The starting design is a nanobody that rests against an exonuclease domain-containing protein from Bacillota, of which the target sequence may be a single domain.

Target sequence: MNYVALDFETANHSRSSICSVGIAVVEDGNVVERGSWLVRPPGLNFHPFFTRIHGIRAEDVMDEPDFKELWASVLKDYLIGKTVLAHNASFDINVLRYTL

Starting nanobody: QVQLVETGGGLVQTGGSLRLSCKASGRTDSLRIMGWFRQAPGKERDFVAKIKLKSGRITYADSVKGRFTISRDNASNMVYLLMNNLKPEDTAVYYCAAARYSYYGEGGRIVFDYWGQGTQVTVSS

Computed backbone of the complex, before any changes:
Amino acid sequence: MNYVALDFETANHSRSSICSVGIAVVEDGNVVERGSWLVRPPGLNFHPFFTRIHGIRAEDVMDEPDFKELWASVLKDYLIGKTVLAHNASFDINVLRYTL
Amino acid sequence: QVQLVETGGGLVQTGGSLRLSCKASGRTDSLRIMGWFRQAPGKERDFVAKIKLKSGRITYADSVKGRFTISRDNASNMVYLLMNNLKPEDTAVYYCAAARYSYYGEGGRIVFDYWGQGTQVTVSS
Repeated sequence: MNYVALDFETANHSRSSICSVGIAVVEDGNVVERGSWLVRPPGLNFHPFFTRIHGIRAEDVMDEPDFKELWASVLKDYLIGKTVLAHNASFDINVLRYTL
Repeated sequence: QVQLVETGGGLVQTGGSLRLSCKASGRTDSLRIMGWFRQAPGKERDFVAKIKLKSGRITYADSVKGRFTISRDNASNMVYLLMNNLKPEDTAVYYCAAARYSYYGEGGRIVFDYWGQGTQVTVSS
């Protein structure tokens, strides 16, 4: 069973405010890679409630690529042609559609 | 491609100081983080310090805080490690490393894409 699991963190209530992308790559039922990227959300607008949950602040991500850049340079190679499972399928799928 | 070259290693007495330099060359415009690691004989490679190249945000390992200072000169693609109050336990090969992204792998640490060949630092009693 081969798939890539996704998990997004957002900076605020906007679906486009991704500030972190987590992945787990599973091959034959085994996690062969796990990690996450920091992402710069539009406007660097962080709501304190979200920062309290995940610990990410504007200063942590100001140097980072935005989601479109990270997708084009890295993420698409993990996901294209793969079975993708989202931690919260409705939320994560909508975040991808809205951000792309 | 990016190449990293370390200089400034050598032999120094306990309590002494050294400044390491790392020159990045090649496609350096993609780099976002540079840092220093060290490896003593028979031990695993340990994190020392890192700096985010745009913002200048710095992180140190607890064992070197207050003694070591990382800095950068973006115009020359240089990163430095000023090591003060050196101790015998600081003896190691010091490696420069660089990353294009803040990608956190196993153990919650950034995975670095590029590495130098290392420079020896030896601290004598």

Residues are numbered sequentially along each chain, not by an antibody scheme. The nanobody's CDR3 lies along the target strand spanning E33 to L38, and its Y101 reaches a largely hydrophobic patch beside it. CDR2 meets the acidic target stretch from E59 to E64, while R32 of CDR1 pairs with target E69.

Every structure and binding outcome here comes from computation, and none has been measured. Each variant places substitutions in the nanobody and is compared with the working design, the best one so far.

## Variant 1: R32N, S55Q, Y101R

R32 forms a salt bridge with target E69, S55 hydrogen-bonds to target D63, and Y101 rests on target W37, P65, L70 and V74. What happens when all three take different polar side chains?

Prediction: The variant is expected to be a much weaker binder. No reliable pose emerges. Losing a salt bridge while pushing a charge into a hydrophobic patch could explain this.

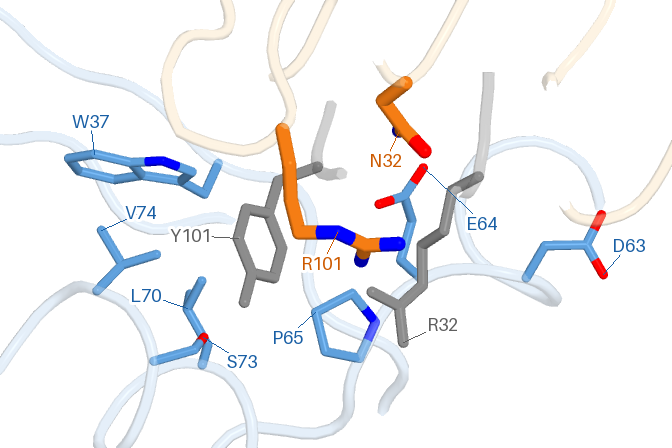
Y101R and R32N near target W37, D63, P65 and L70, with old side chains in gray, new ones in orange and target residues in blue. Each close-up shows one of several predicted models, with close polar atoms joined by dashes; the text goes by what most predictions agree on, which may be fewer bonds.

## Variant 2: S55N, Y104H

S55 touches target M62 and D63. Y104 pairs its backbone with target S36 and leans on target L38. Can asparagine and histidine do these jobs?

Prediction: The calculation strongly disfavors the pair, and the nanobody's placement becomes uncertain. Histidine is smaller and more polar than tyrosine and may suit L38 less well, though either substitution could be responsible.

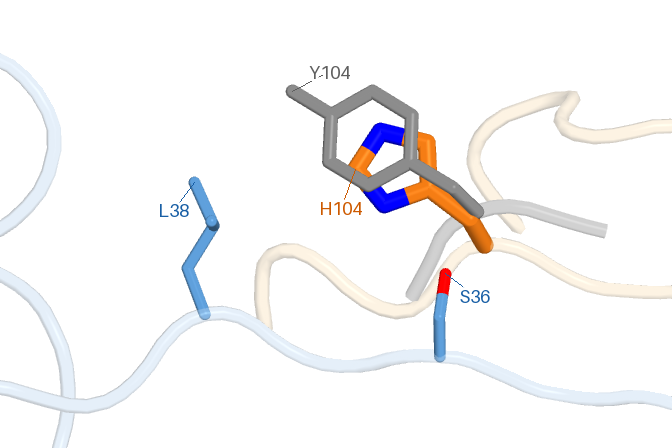
Y104H beside target S36 and L38.

## Variant 3: S102Q, Y103S, E106Q

In CDR3, S102 hydrogen-bonds to target L38 and E64, Y103 covers target G35 to W37 and bonds to target E33, and E106 grazes target R34. How does the loop take a redistribution of bulk and the loss of a charge?

Prediction: It underperforms badly in silico, with no trustworthy pose. Serine probably cannot cover the strand as a ring does, and glutamine may be too long for position 102.

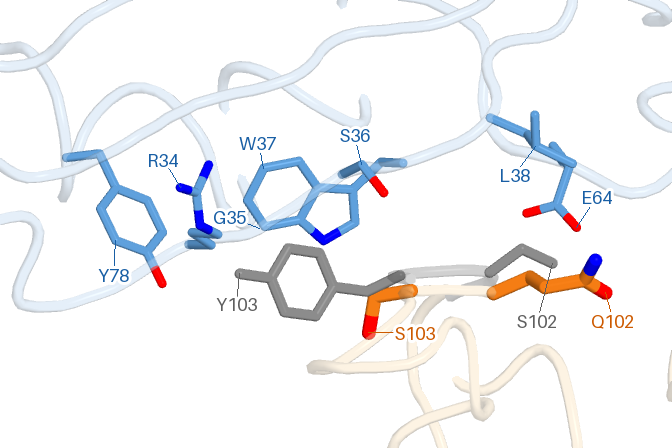
S102Q and Y103S with target R34 to L38 and E64.

## Variant 4: S102H, Y104F, G105Y

S102 bonds to target L38 and E64, Y104 pairs with target S36, and G105 brushes target R34 and G35. What follows if all three positions are aromatic?

Prediction: Much weaker binding is expected, and the complex cannot be modelled with confidence. New rings in place of serine and glycine may crowd a loop that runs close to the strand.

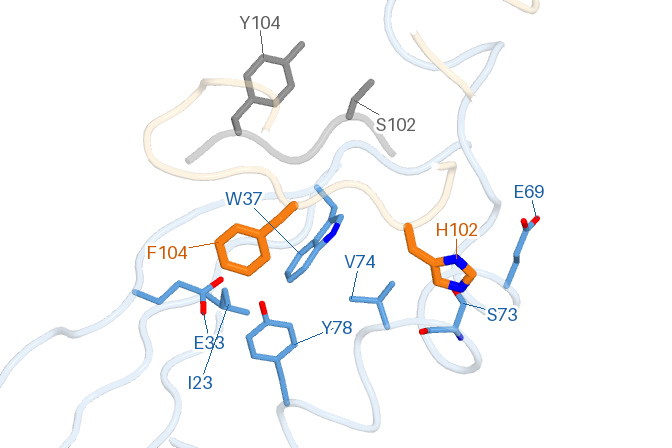
S102H and Y104F, laid onto the earlier design's pose, with target E33, W37, S73 and V74.

## Variant 5: R32I, Y101D, Y104L

R32 pairs with target E69, Y101 occupies the patch around target W37, and Y104 lies against target L38. Do two aliphatic side chains and an acid suit these places?

Prediction: This combination is heavily disfavored by the calculation and has no dependable pose. Aspartate is a plausible culprit, since it offers little hydrophobic surface and brings negative charge to an acidic face.

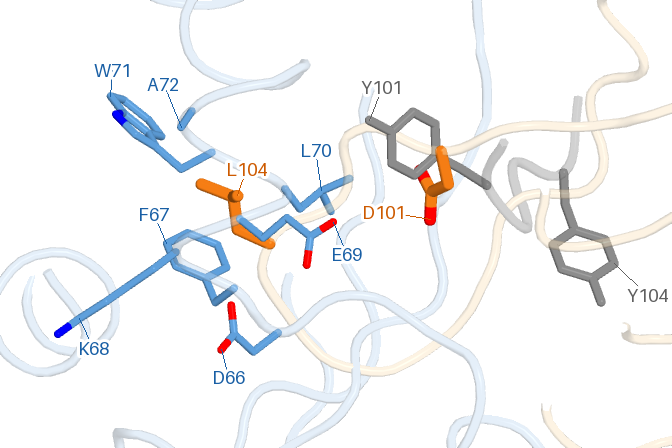
Y101D and Y104L, laid onto the earlier design's pose, with target D66 to A72.

## Variant 6: R32V, K54R, S55K

K54 and S55 both give backbone hydrogen bonds to target D63, which R32 contacts along with target E69. What if positive charge moves from CDR1 to CDR2?

Prediction: The variant falls far behind in silico, and its position on the target is unresolved. Extra charge near D63 may not make up for the particular salt bridge that valine cannot form.

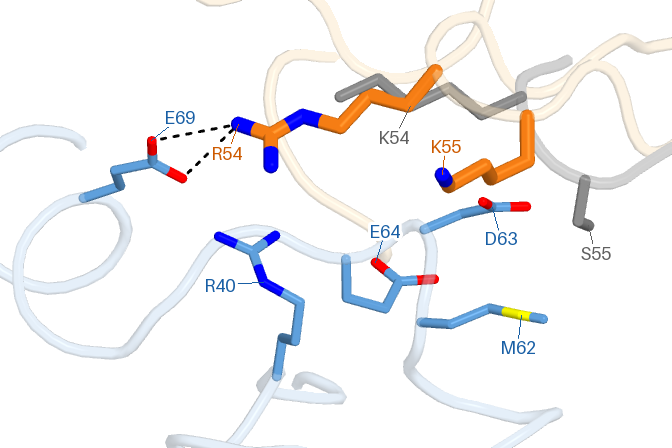
K54R and S55K near target R40, M62, D63 and E64.

## Variant 7: I33L, K52G, G105N

K52 forms a salt bridge with target E64 and also contacts target D60 and D63. I33 has no steady partner, and G105 skims target R34 and G35. What comes of removing the lysine side chain while changing the other two?

Prediction: The variant is expected to be a stronger binder, and it becomes the working design with all three substitutions. The new residues make only glancing contacts, but E106 gains a backbone hydrogen bond with target R34, extending the strand pairing. R32 trades its bond to target D63 for packing and nears target R40, while Y101 loses its bond to target S73. Glycine may let the loops settle differently, although no single substitution can be credited.

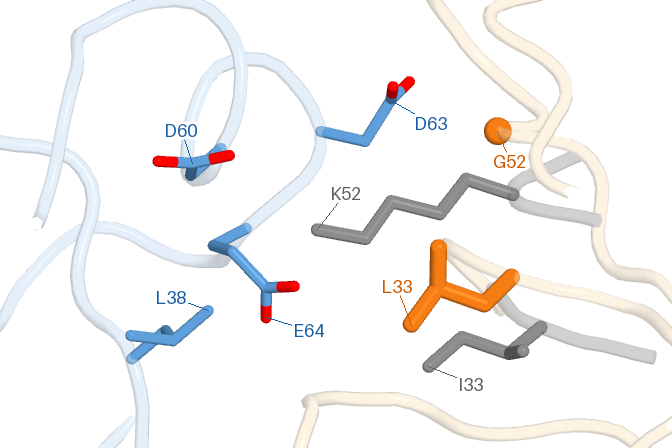
K52G and I33L near target L38, D60, D63 and E64.

## Variant 8: R57I, A99G, G107N

Nanobody R57 bonds to the backbone of target E59 and lies against target E59 and M62, close to the target's own R57. A99 and G107 have no lasting contacts. How does the design fare with isoleucine at 57 and these two CDR3 changes?

Prediction: It outperforms the working design in silico, and all three substitutions carry forward. I57 still touches E59 and M62, without the hydrogen bond or the neighboring like charges. Relief of that repulsion may help. G99 and N107 stay clear of the target but could affect loop shape, and S102 stops packing against target L38.

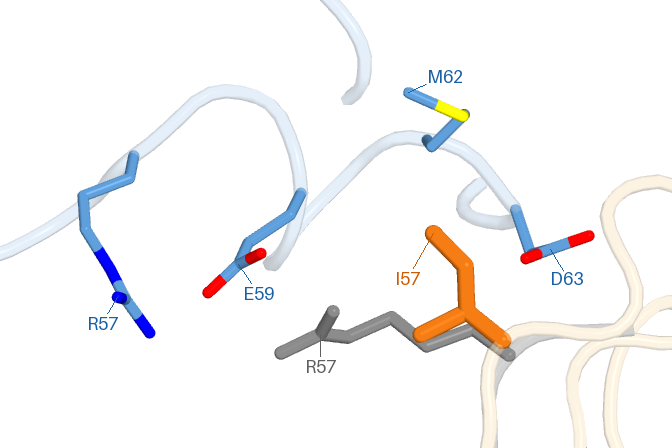
R57I with target R57, E59, M62 and D63.

## Variant 9: K54R, Y103I

K54 binds target D63 through its backbone, while Y103 spreads over target G35 to W37 and bonds to target E33. Is keeping one position basic and the other hydrophobic enough?

Prediction: The calculation disfavors this variant by a wide margin and finds no convincing pose. Isoleucine lacks both the flat ring and the hydroxyl, which is a likely cost, though arginine's part is unknown.

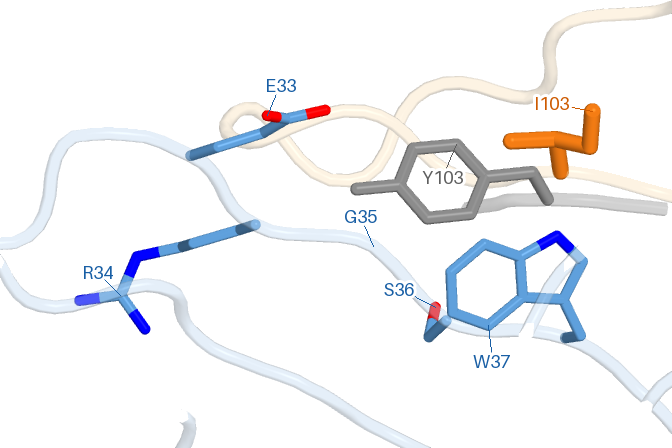
Y103I beside target E33 to W37.

## Variant 10: G52Q, S55G, Y103I

G52 only grazes target D63, S55 hydrogen-bonds to it, and Y103 covers the target strand. How does isoleucine at 103 fare alongside a different CDR2?

Prediction: A far weaker binder is expected, again without a reliable pose. Y103I recurs with different partners, which adds to the suspicion against it, but filling position 52 or stripping position 55 could also hurt.

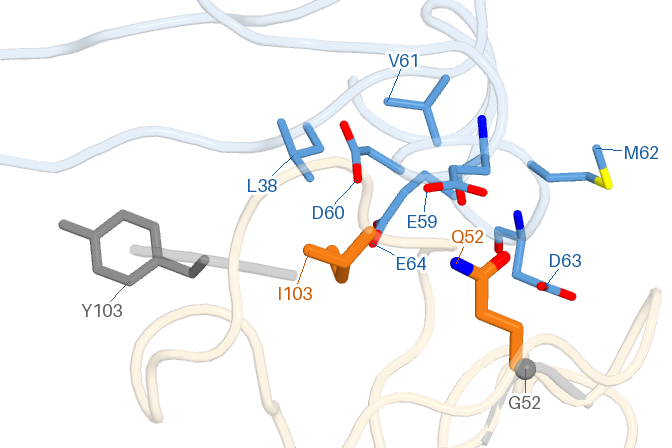
Y103I and G52Q, laid onto the earlier design's pose, with target L38 and E59 to E64.

## Variant 11: G52S, Y104F

G52 sits at the edge of target D63, and Y104 lies along target S36 and L38. How much do one small side chain added and one hydroxyl removed matter?

Prediction: The variant underperforms sharply in silico, leaving its placement in doubt. Phenylalanine could in principle keep the known contacts of Y104, so these do not explain the result. Position 52 may tolerate very little.

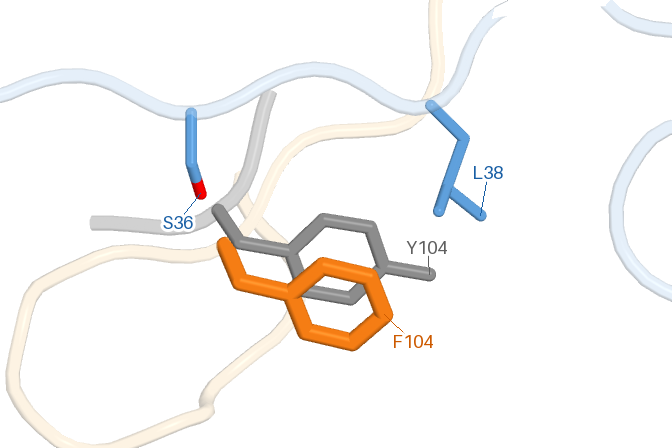
Y104F beside target S36 and L38.

## Variant 12: R32H, Y101R

R32 lies over target D63 to P65 and pairs with target E69, while Y101 fills the patch between target W37 and V74. Can ring and charge trade places?

Prediction: The exchange is strongly disfavored by the calculation, and no credible pose results. Histidine is short and mostly neutral, so it probably loses the salt bridge, and arginine again seems ill suited to the patch.

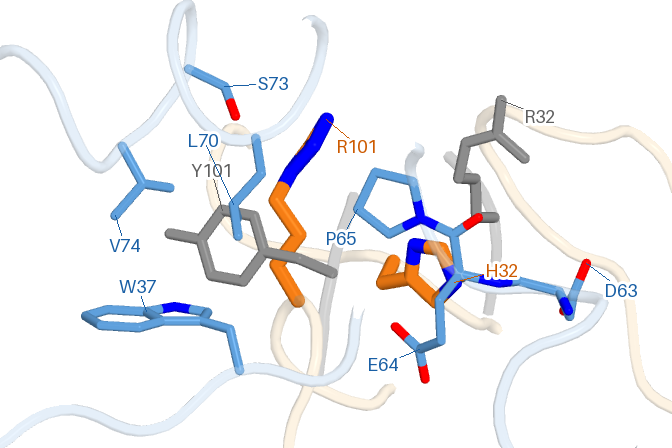
Y101R and R32H near target W37, D63, P65, L70 and V74.

## Variant 13: G52R, L53S, Y104I

G52 and L53 make slight contact with target D63, and Y104 meets target S36 and L38. What does a basic residue at 52 bring, together with smaller side chains at 53 and 104?

Prediction: The variant is expected to be a much weaker binder. Yet R52 forms a salt bridge with target E64, S53 still brushes D63, and I104 keeps the tyrosine's contacts. I57 leaves target M62, while R32 and Y101 regain hydrogen bonds. These contacts do not account for so large a drop, and an added salt bridge is evidently no guarantee.

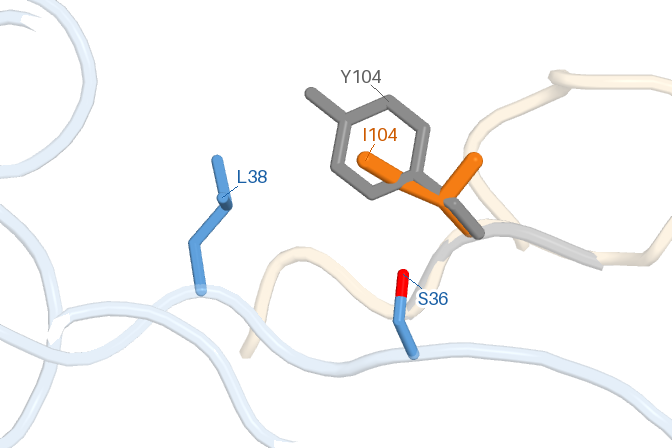
Y104I beside target S36 and L38.

## Variant 14: S55I, I110L

S55 touches target M62 and bonds to target D63 through both side chain and backbone. I110 has no regular target contact. What happens when the serine turns hydrophobic and the isoleucine becomes leucine?

Prediction: The calculation favors the variant, and both substitutions enter the working design. I55 gives up the side-chain bond but keeps the backbone one and rests on M62 and D63. The backbones of G56 and I57 now bond to D63 too, and R32 regains its bond to that residue's backbone, though I57 leaves target E59. A loop better wrapped around the aspartate is the likely benefit. L110 stays off the target, and its share is unknown.

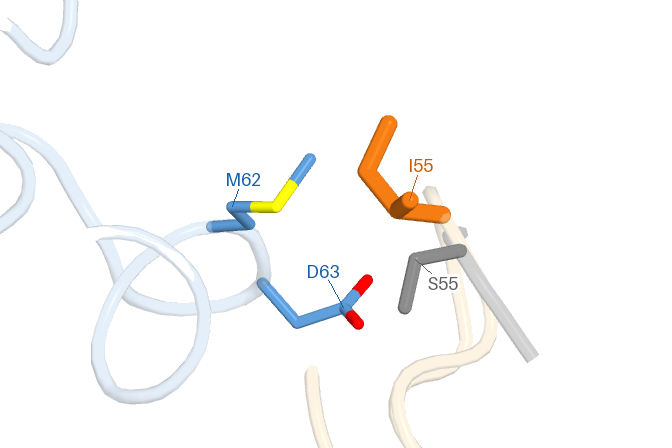
S55I with target M62 and D63.

## Variant 15: L33K, E106Q

L33 lightly touches target D63 and E64, and E106 pairs its backbone with target R34. Does making the nanobody more positive suit this acidic target?

Prediction: The variant underperforms in silico. K33 does form a salt bridge with E64, and Q106 keeps the strand contact, but R32 loses its bond to the backbone of D63. The lysine may disturb its neighbor, or the acid may have been useful beside R34.

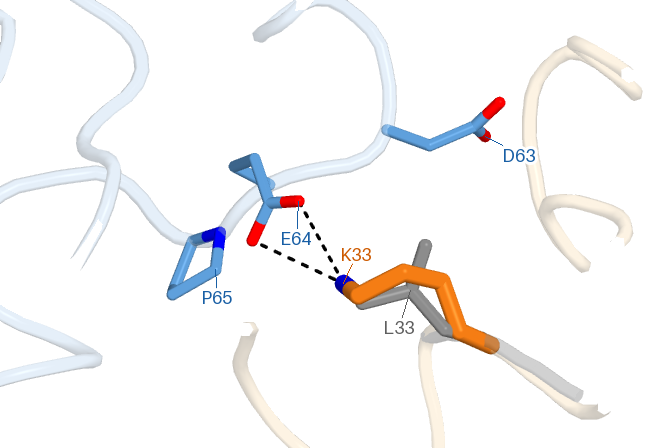
L33K near target D63, E64 and P65.

## Variant 16: L53I, I55V, S102Y

L53 grazes target D63, I55 rests on target M62 and D63, and S102 bonds to target L38 and E64. How do two conservative changes combine with a tyrosine at 102?

Prediction: Far weaker binding is expected, with no well-defined pose. The ring is the main suspect, since glutamine and histidine at 102 also accompany large losses, and serine's short reach may be what suits E64.

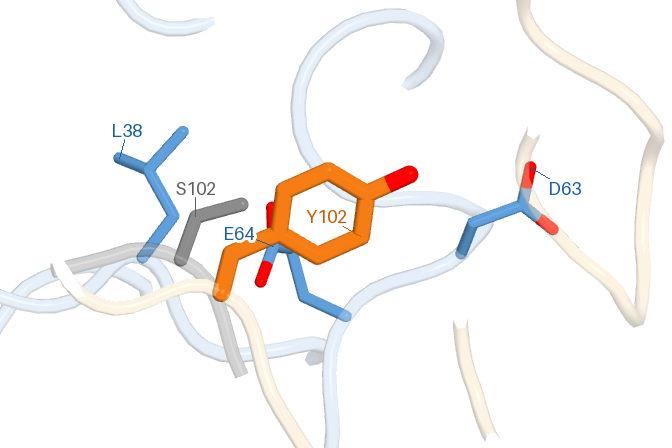
S102Y near target L38, D63 and E64.

## Variant 17: I57E, R100W

I57 touches target M62 and gives a backbone bond to target D63, while R100 leans on target S73. What do an acid and a large ring do here?

Prediction: The pair is strongly disfavored by the calculation. W100 spreads across target P65, E69 and S73, and E57 keeps the old contacts while reaching target E59. However, R32 loses its bond to D63 and Y101 leaves S73. Replacing a positive charge and adding a negative one on this acidic face probably outweighs the extra packing.

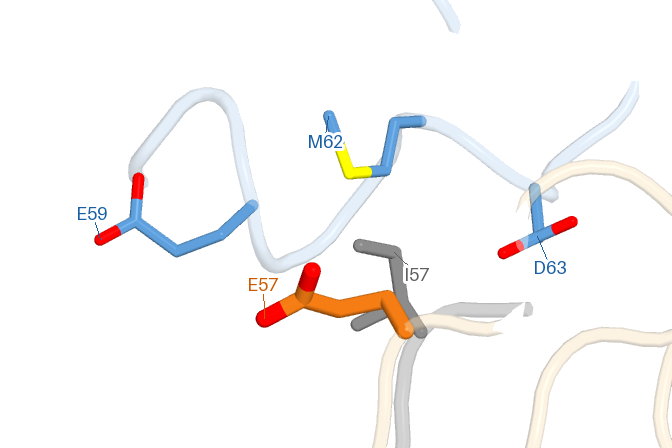
I57E with target E59, M62 and D63.

## Variant 18: I55R, I57G, R100P

I55 and I57 both rest on target M62 and bond to target D63 through their backbones, and R100 touches target S73. Can arginine, glycine and proline stand in?

Prediction: The variant performs about equally in silico, so the working design stays. R55 and G57 preserve the backbone bonds, and R55 also bonds to the backbone of M62, though it approaches target R40. P100 merely brushes target P65. Nanobody K50 gains a salt bridge with target E64, while R32 loses its bond to D63 and Y101 leaves S73. Gains and losses appear to cancel.

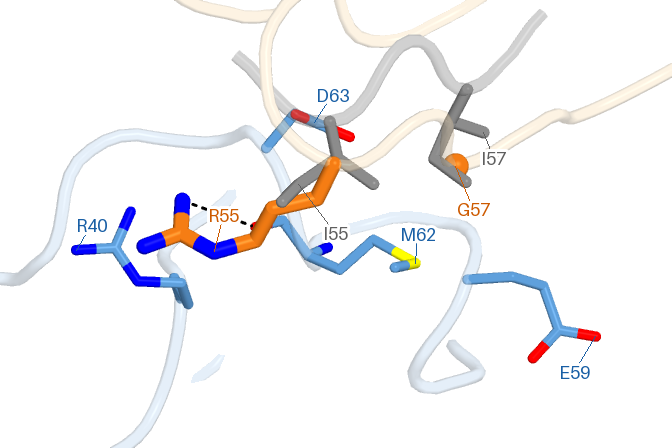
I55R and I57G with target R40, E59, M62 and D63.

## Variant 19: L33S, G52S

L33 sits at the fringe of target D63 and E64, and G52 at the fringe of D63. Are two serines useful beside these acids?

Prediction: The variant is expected to be a much weaker binder. S52 hydrogen-bonds to D63 and S33 loses contact, while R32, G56 and I57 all lose their bonds to D63. Serine at 52 may gain its one bond by disrupting that network, although L33S could contribute.

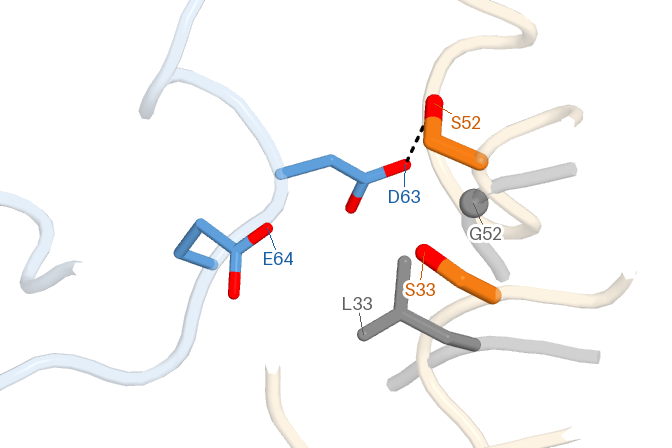
G52S and L33S near target D63 and E64.

## The resulting design

The best design overall is variant 14, which carries I33L, K52G, S55I, R57I, A99G, G105N, G107N and I110L. It is expected to be a much stronger binder than the starting nanobody, and its interface is modelled with confidence.

Final nanobody: QVQLVETGGGLVQTGGSLRLSCKASGRTDSLRLMGWFRQAPGKERDFVAKIGLKIGIITYADSVKGRFTISRDNASNMVYLLMNNLKPEDTAVYYCAAGRYSYYNENGRLVFDYWGQGTQVTVSS

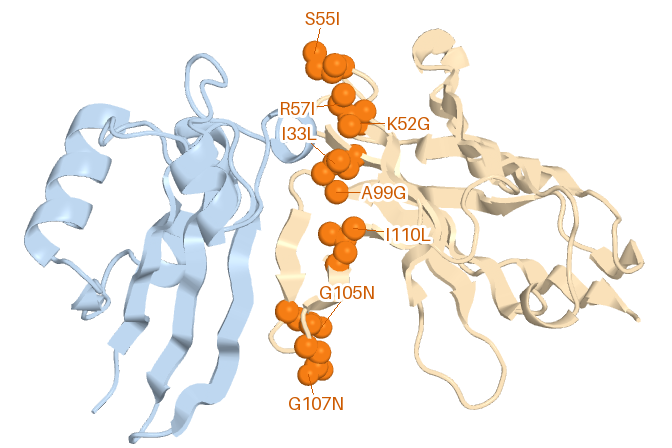
The whole final complex, with the target in pale blue, the nanobody in pale orange and side chains that differ from the start as orange spheres.

## What the target wants

The predictions favor a CDR3 whose backbone at 102, 104 and 106 pairs with target L38, S36 and R34. They favor tyrosine at 101 for the hydrophobic patch, at 103 over the strand and at 104 against L38, with a small serine at 102 bonding to target E64. In CDR1, they favor arginine at 32 to reach target E69. These positions only ever change alongside others, so each preference is an inference.

In CDR2, the calculations favor backbone hydrogen bonds from positions 54 to 57 gathered around target D63, with glycine at 52. Isoleucines at 55 and 57 suit target M62, though arginine and glycine there do about as well when accompanied by proline at 100.

The changes to avoid, by these predictions, are charge at 101, bulk at 102, loss of the ring at 103, a side chain at 52 and probably an acid at 57. Acidic as this surface is, new salt bridges to E64 never accompany a predicted gain, so preserving the backbone bonds and aromatic packing appears to matter more.